Antibody side chains against the surface of archaeal HypA

This site on the archaeal hydrogenase maturation factor HypA mixes charged side chains with exposed hydrophobic ones across helices, strands and loops. A binder has to cover the nonpolar surface while compensating any polar groups that it shields from water. Every structure and binding effect described here was predicted by computation, not measured.

The target sequence was: MHEFSFALNIFRVAEATAKKHNAKKITEVLLEIGELTLIVPHLLQRSFEMATKGSIAEGAKLTILITPGKVKCRECNKTSPVTITKEAQLTGLQLFDCFHCGSNNTEIIEGKKANVKNIKIQE

The starting antibody Fv was: VH: QVQLVQSGAEVKKPGASVKVSCKASGYTFTGEDMHWVRQAPGQGLEWMGYIVPAWDSAKYNEKFRGKATMTSDTSASTAYMELSSLRSDDTAVYYCARLSQQILSMDYWGQGTTVTVSS VL: DIVMTQSPSTLSASVGDRVTITCKASQDILILVAWYQQKPGKAPKLLISDADYLQSGVPSRFSGSGSGTEFTLTISSLQPDDFATYFCQQDFRRPFTFGQGTKLEIK

Backbone model:
Amino acid sequence: MHEFSFALNIFRVAEATAKKHNAKKITEVLLEIGELTLIVPHLLQRSFEMATKGSIAEGAKLTILITPGKVKCRECNKTSPVTITKEAQLTGLQLFDCFHCGSNNTEIIEGKKANVKNIKIQE
Amino acid sequence: QVQLVQSGAEVKKPGASVKVSCKASGYTFTGEDMHWVRQAPGQGLEWMGYIVPAWDSAKYNEKFRGKATMTSDTSASTAYMELSSLRSDDTAVYYCARLSQQILSMDYWGQGTTVTVSS
Amino acid sequence: DIVMTQSPSTLSASVGDRVTITCKASQDILILVAWYQQKPGKAPKLLISDADYLQSGVPSRFSGSGSGTEFTLTISSLQPDDFATYFCQQDFRRPFTFGQGTKLEIK
């Protein structure tokens, strides 16, 4: 259920930003998520809806942009994309393998961050 | 509107090769993976593998390693699958399908390319 | 490889009927099943992902359920457009594998 904890964090960030601007309502949240965070977007949508019920963000549109993952392989010294499986998303236990040689001795270069890029409010 | 348009039907002799194309439109071609699925006459669906267009790098179902070669041309927003050393049991409809990074499922499919191998 | 077994292989029904198609996985695959509809001469169409997540544009009479090893696709009130072949697919592990299909025929 890491999507629900993540949704709460997104909401808290959006709410704090909105309150600094004296907003009465949040209508839209634009979220950028790296694919190596292993977050399932449609489960995050459901979790966000539940986390925001009764709040200034109830009914807000959550737009999710997925950013690609990239690793550096320590065995073959190449950078590569990562294959993300649904098993890995749900279990969170996948080591990110080099696409070229299959080694799990890799360093994440991109795709592990999540950012609230923008919100839309009503004052 | 996402659309995948495949090349036309092919009739081949055993031993020949065939290259099927899949032209994508309506989305950022390098942002999603392209999968290939076959369906032999009267049979179910069989997953063959996929290509990551941004890297022009493919992974194969082991069953098709050595038979299929998957490539892409990002400037043409087109994925390709080549089948070598064709046999009669390679007769099938071959589909390309986009794997959406949003849902990690094959959400849009090409119309299919019939490849018939007969002697 | 994970084997997906559908039942029944053929189902005869009338417009307005409620039908259920079952898919069984050879191992626990959590909720990681997709359902496809395929009409003759056409590509498969994704109906449902993650056992119960209905895709945009798919009529609400379609629903999915299940977890672990058993999954169902339900059509609550058949329409003429629903007579087709239906496939389940696991996307838990590669290689992705499909059920053998269920042909839904008019009575």

Numbering is sequential along each chain, and antibody residues are labelled heavy or light. Each design was built on the incumbent, the best design so far, and compared with it.

The first design made the change heavy Q101R in CDR-H3, and predicted affinity rose sharply. The glutamine had only grazed target E35, P41 and I66. Arginine formed a salt bridge with target E35 and lay against I66 and P68, suggesting that its length and charge suited an acid next to nonpolar surface. Some packing on target H42, Q89 and L90 was lost elsewhere, but this design became the incumbent.

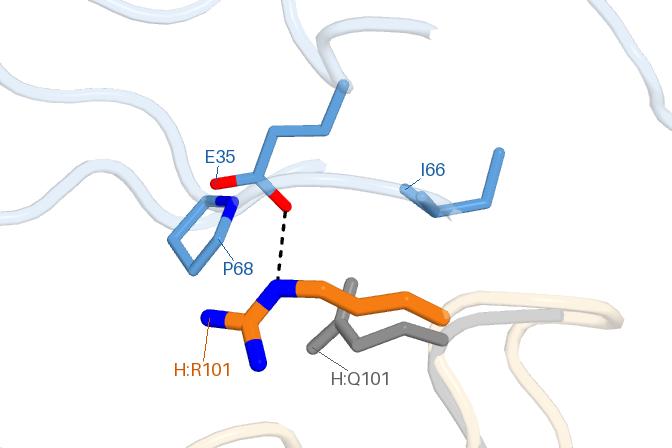
Heavy Q101R beside target E35, I66 and P68, with the old side chain gray, the new one orange and target residues blue. Only one of the repeated predictions is pictured each time, with dashes for its possible hydrogen bonds; a bond that most other predictions lack is treated as absent in the text.

Heavy L104Q and S105R, combined with light S49T and D91I, made the modelled interaction much weaker. In the incumbent, target K86 had packing from heavy L104, a hydrogen bond from heavy S105 and a salt bridge from light D91, while light S49 scarcely reached it. The variant gave no reliable bound structure. Removing an acid and adding a positive charge near that lysine was a plausible cause, though the changes were not separated.

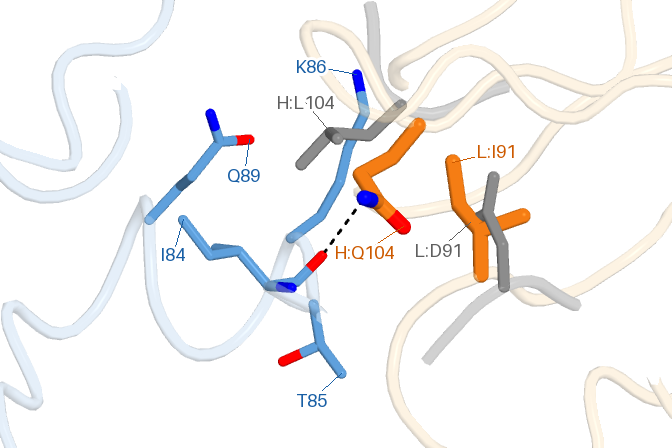
Heavy L104Q and light D91I with target I84, T85, K86 and Q89.

With light D50Q alone, the antibody was predicted to bind far worse. This CDR-L2 aspartate had hydrogen-bonded to target H42 and formed a salt bridge with K86, and without it the complex could not be modelled with confidence. Glutamine can still hydrogen-bond but is neutral and longer, so the position probably needed the charge, the shorter reach or both.

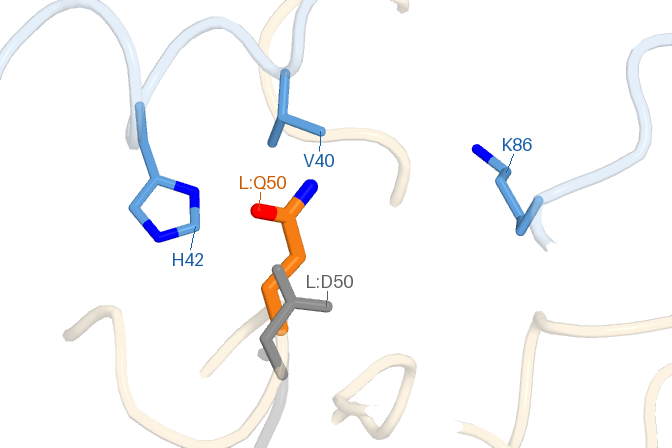
Light D50Q with target V40, H42 and K86.

Pairing heavy L104F with light Y53R caused a steep fall in predicted affinity. The leucine had rested against target K86 and the tyrosine against target H42. No dependable arrangement emerged for their replacements, so crowding by the phenyl ring and repulsion between arginine and the nearby target lysine both remained conjectures.

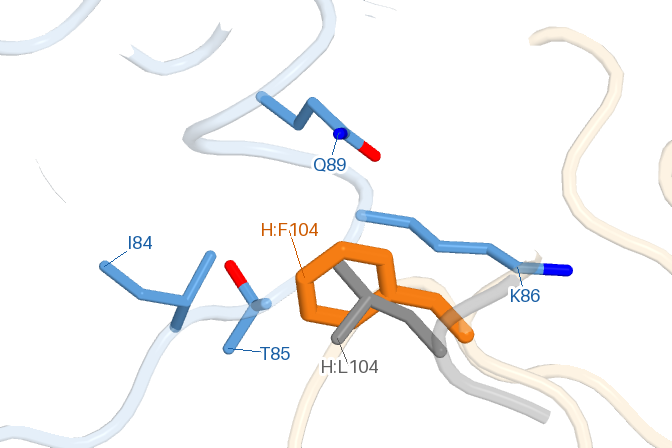
Heavy L104F with target I84, T85, K86 and Q89.

The next design carried heavy Y50Q, V52L, L104D and S105Q, and was predicted to bind much worse. Heavy Y50 had hydrogen-bonded to target T83 and shared F99 with heavy V52, which also touched target P81. Heavy L104 and S105 had engaged target K86. Two regions were altered together and no trustworthy structure resulted, so the loss could not be assigned. The incumbent still carried only heavy Q101R.

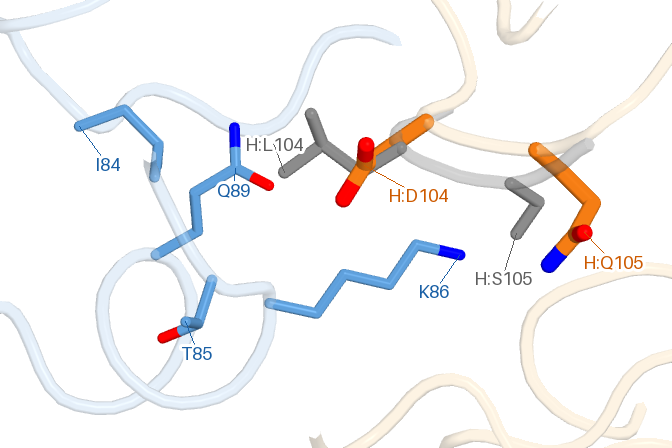
Heavy L104D and S105Q with target I84, T85, K86 and Q89.

Heavy S57L together with light Y53L strengthened the modelled interaction. The CDR-H2 serine had touched only target F99, whereas leucine also reached P81 and H100. Light position 53 stayed against target H42 with either side chain. Fuller nonpolar coverage of the target's rings was a reasonable explanation, although neither change was tested alone. Both passed into the new incumbent.

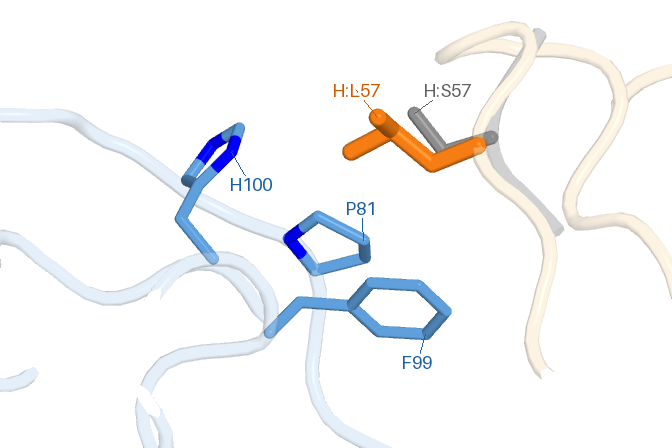
Heavy S57L with target P81, F99 and H100.

After heavy K59I, predicted affinity fell a long way. Lysine and isoleucine both lay against target F99, and the only contact lost was elsewhere, between heavy R101 and target P68. The contacts did not explain an effect of this size.

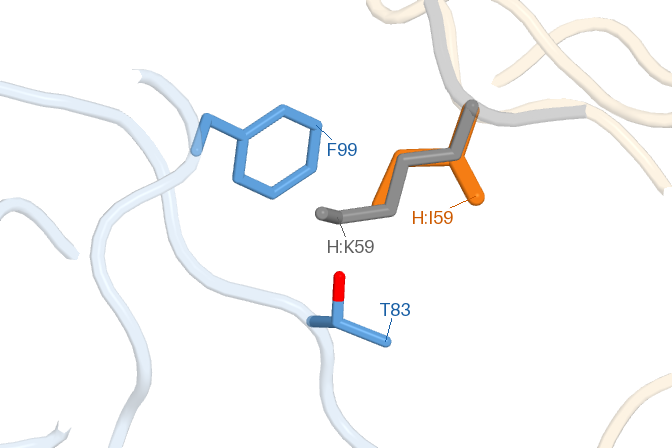
Heavy K59I with target T83 and F99.

Heavy W55Y weakened the modelled interaction. Tryptophan had spanned target K70, T79, S80 and P81, while tyrosine retained only S80 and P81. The smaller ring apparently could not cover this stretch of strand and loop as the broad indole had, and tryptophan stayed.

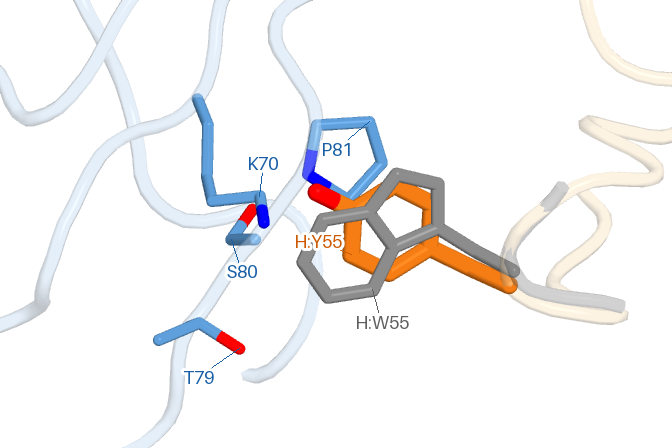
Heavy W55Y with target K70, T79, S80 and P81.

A design combining heavy Y50L and W55Y with light S49T and R94G was predicted to bind far worse. Heavy L50 touched target T83 and F99 but lacked a hydroxyl for the hydrogen bond to T83. Heavy Y55 this time kept target K70 and P81, losing T79 and S80. Light G94 gave up faint contact with target T83 and I84, and light T49 remained marginal to K86. A new backbone hydrogen bond between light F92 and target E87 evidently did not offset the combined losses.

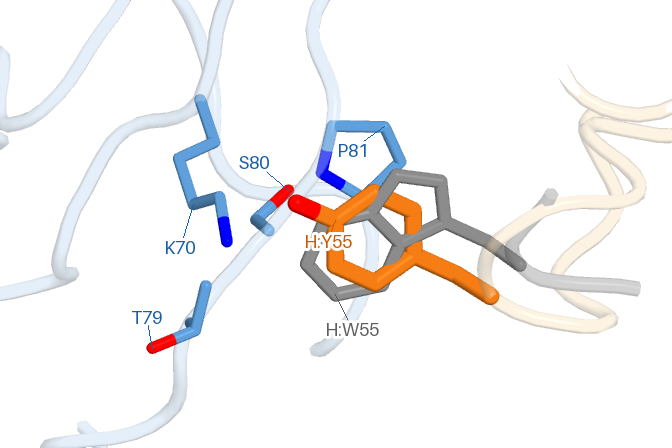
Heavy W55Y in the combined design, with target K70, T79, S80 and P81.

Heavy K59W and S105D lowered predicted affinity greatly. Tryptophan maintained contact with target F99, and aspartate replaced the serine's hydrogen bond to target K86 with a salt bridge. Light R94 gained packing on target T83, but heavy Y50 lost its hydrogen bond there and heavy R101 its packing on target E35. Either change could have been responsible, and an added salt bridge was no guarantee of improvement. Neither was kept.

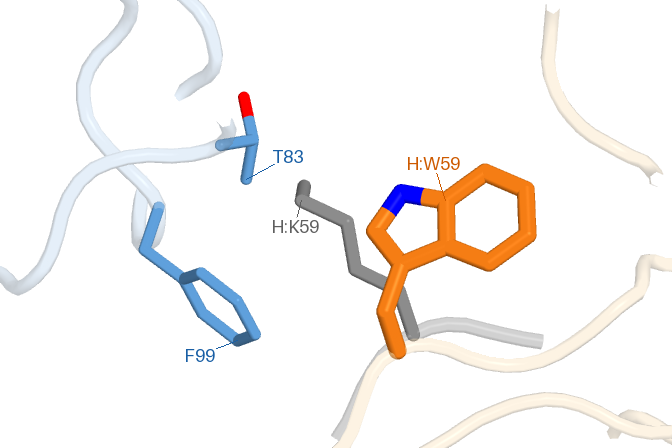
Heavy K59W with target T83 and F99.

Heavy G31Q in CDR-H1 left predicted affinity about the same. Glycine had made no consistent contact, while glutamine reached target P68, and light R94 settled against target T83. The extra contact may have been too peripheral to repay ordering a flexible side chain. The incumbent was retained.

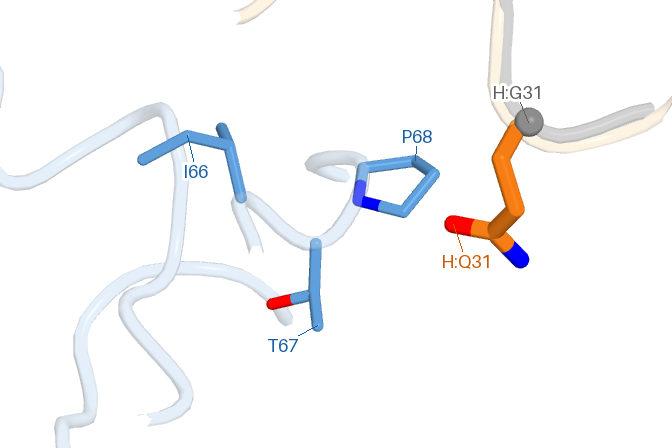
Heavy G31Q with target I66, T67 and P68.

With heavy Q102Y and light L30Y, L32A and L53Y, the modelled interaction grew stronger. Heavy Y102 traded a hydrogen bond to the backbone of target I64 for packing on P41 and I64. Light Y30 covered target L90 and T91, where leucine had only brushed L90. Light A32 kept target K86 but released L90, and light position 53 returned to tyrosine, still against target H42.

Nearby, light I31 gained target L90, heavy I103 gained target H42, and light D50 hydrogen-bonded to that histidine, while heavy R101 lost packing on target E35. Broader aromatic coverage of exposed nonpolar residues may have helped, but no single change could be credited. The whole set was carried forward.

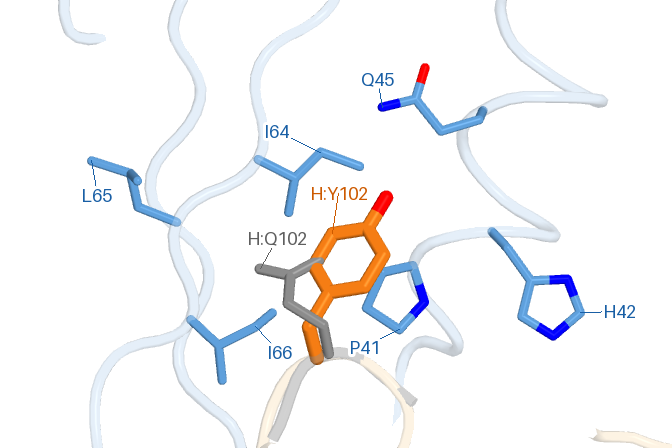
Heavy Q102Y with target P41, H42, Q45, I64, L65 and I66.

Heavy L57V and Y102K with light D91Q and F92H gave a design predicted to bind worse. The shorter heavy V57 held target F99 but lost P81 and H100. Light Q91 exchanged the salt bridge to target K86 for a backbone hydrogen bond. Heavy K102 touched target P41 and I66 and bonded to the I64 backbone, while light H92 kept target E87 and added a hydrogen bond from its backbone to T85. Elsewhere, contacts with target T83 grew and packing on P81, I66 and H42 thinned. The new hydrogen bonds seemed not to repay the lost packing and charge pairing, and the incumbent stood.

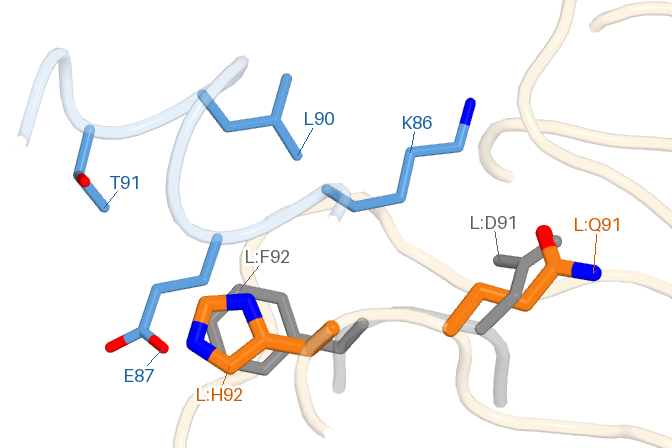
Light F92H and D91Q with target K86, E87, L90 and T91.

Under heavy L104K, the modelled interaction was essentially unchanged. Lysine preserved the leucine's packing on target I84, K86 and Q89 and added a salt bridge to E35. Other contacts appeared at target Q45, T83 and T85, while heavy I103 left target H42. Since heavy R101 already paired with target E35, another cation may have gained little beyond the cost of shedding water. Leucine was kept.

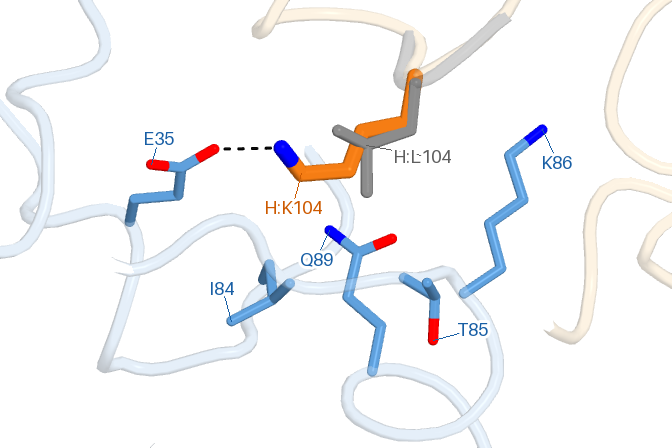
Heavy L104K with target E35, I84, T85, K86 and Q89.

When heavy L57F and Y102F were joined with light D50K and F92N, predicted affinity fell sharply. Heavy L57 had covered target P81, F99 and H100, heavy Y102 had covered target P41 and I64, and light F92 had engaged target E87. The variant could not be placed reliably on HypA. Reversing the charge of light D50 beside target K86 was a likely contributor, given the result for light D50Q, but was not isolated here.

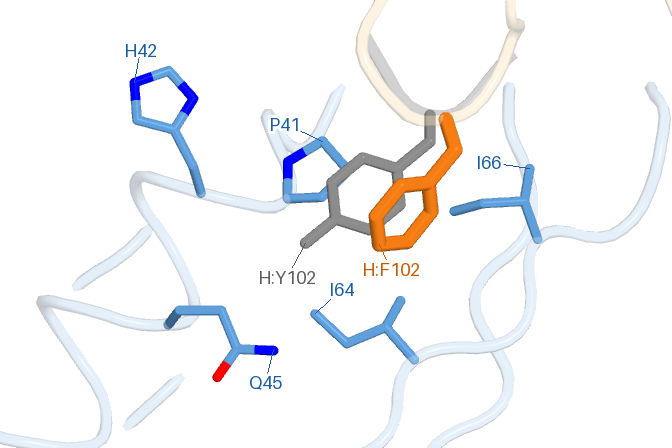
Heavy Y102F with target P41, H42, Q45, I64 and I66.

The best design overall carried heavy S57L, Q101R and Q102Y with light L30Y and L32A. It was predicted to bind far better than the start, and its interface was modelled with confidence.

Its sequence was: VH: QVQLVQSGAEVKKPGASVKVSCKASGYTFTGEDMHWVRQAPGQGLEWMGYIVPAWDLAKYNEKFRGKATMTSDTSASTAYMELSSLRSDDTAVYYCARLSRYILSMDYWGQGTTVTVSS VL: DIVMTQSPSTLSASVGDRVTITCKASQDIYIAVAWYQQKPGKAPKLLISDADYLQSGVPSRFSGSGSGTEFTLTISSLQPDDFATYFCQQDFRRPFTFGQGTKLEIK

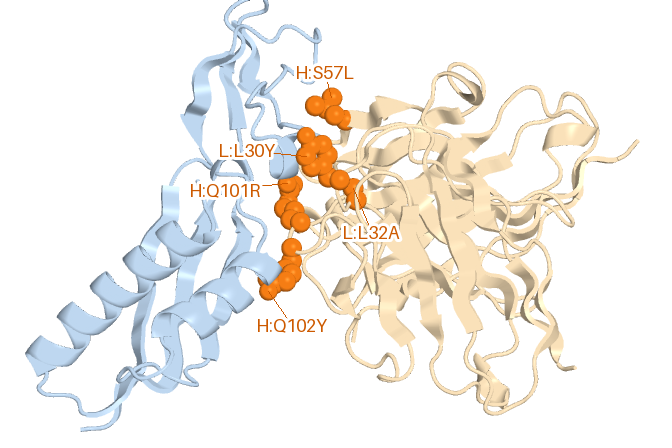
The whole final complex, with HypA pale blue, the antibody pale orange and side chains that differ from the start as orange spheres.

The predictions favored a binder that surrounded target K86 with aspartates at light 50 and 91, a small hydrogen-bonding serine at heavy 105, and aliphatic packing at heavy 104, where leucine and lysine served about equally. They also favored arginine at heavy 101 against target E35, I66 and P68, the only gain traced to a single change. Around target P81 and F99, they preferred tryptophan at heavy 55 and lysine at heavy 59, accompanied by a hydrogen-bonding tyrosine at heavy 50. Leucine at heavy 57, tyrosines at heavy 102 and light 30, and alanine at light 32 were supported only in combinations. The predictions argued against removing the acids beside target K86, shrinking the ring at heavy 55, or assuming that an extra polar contact would make up for lost packing.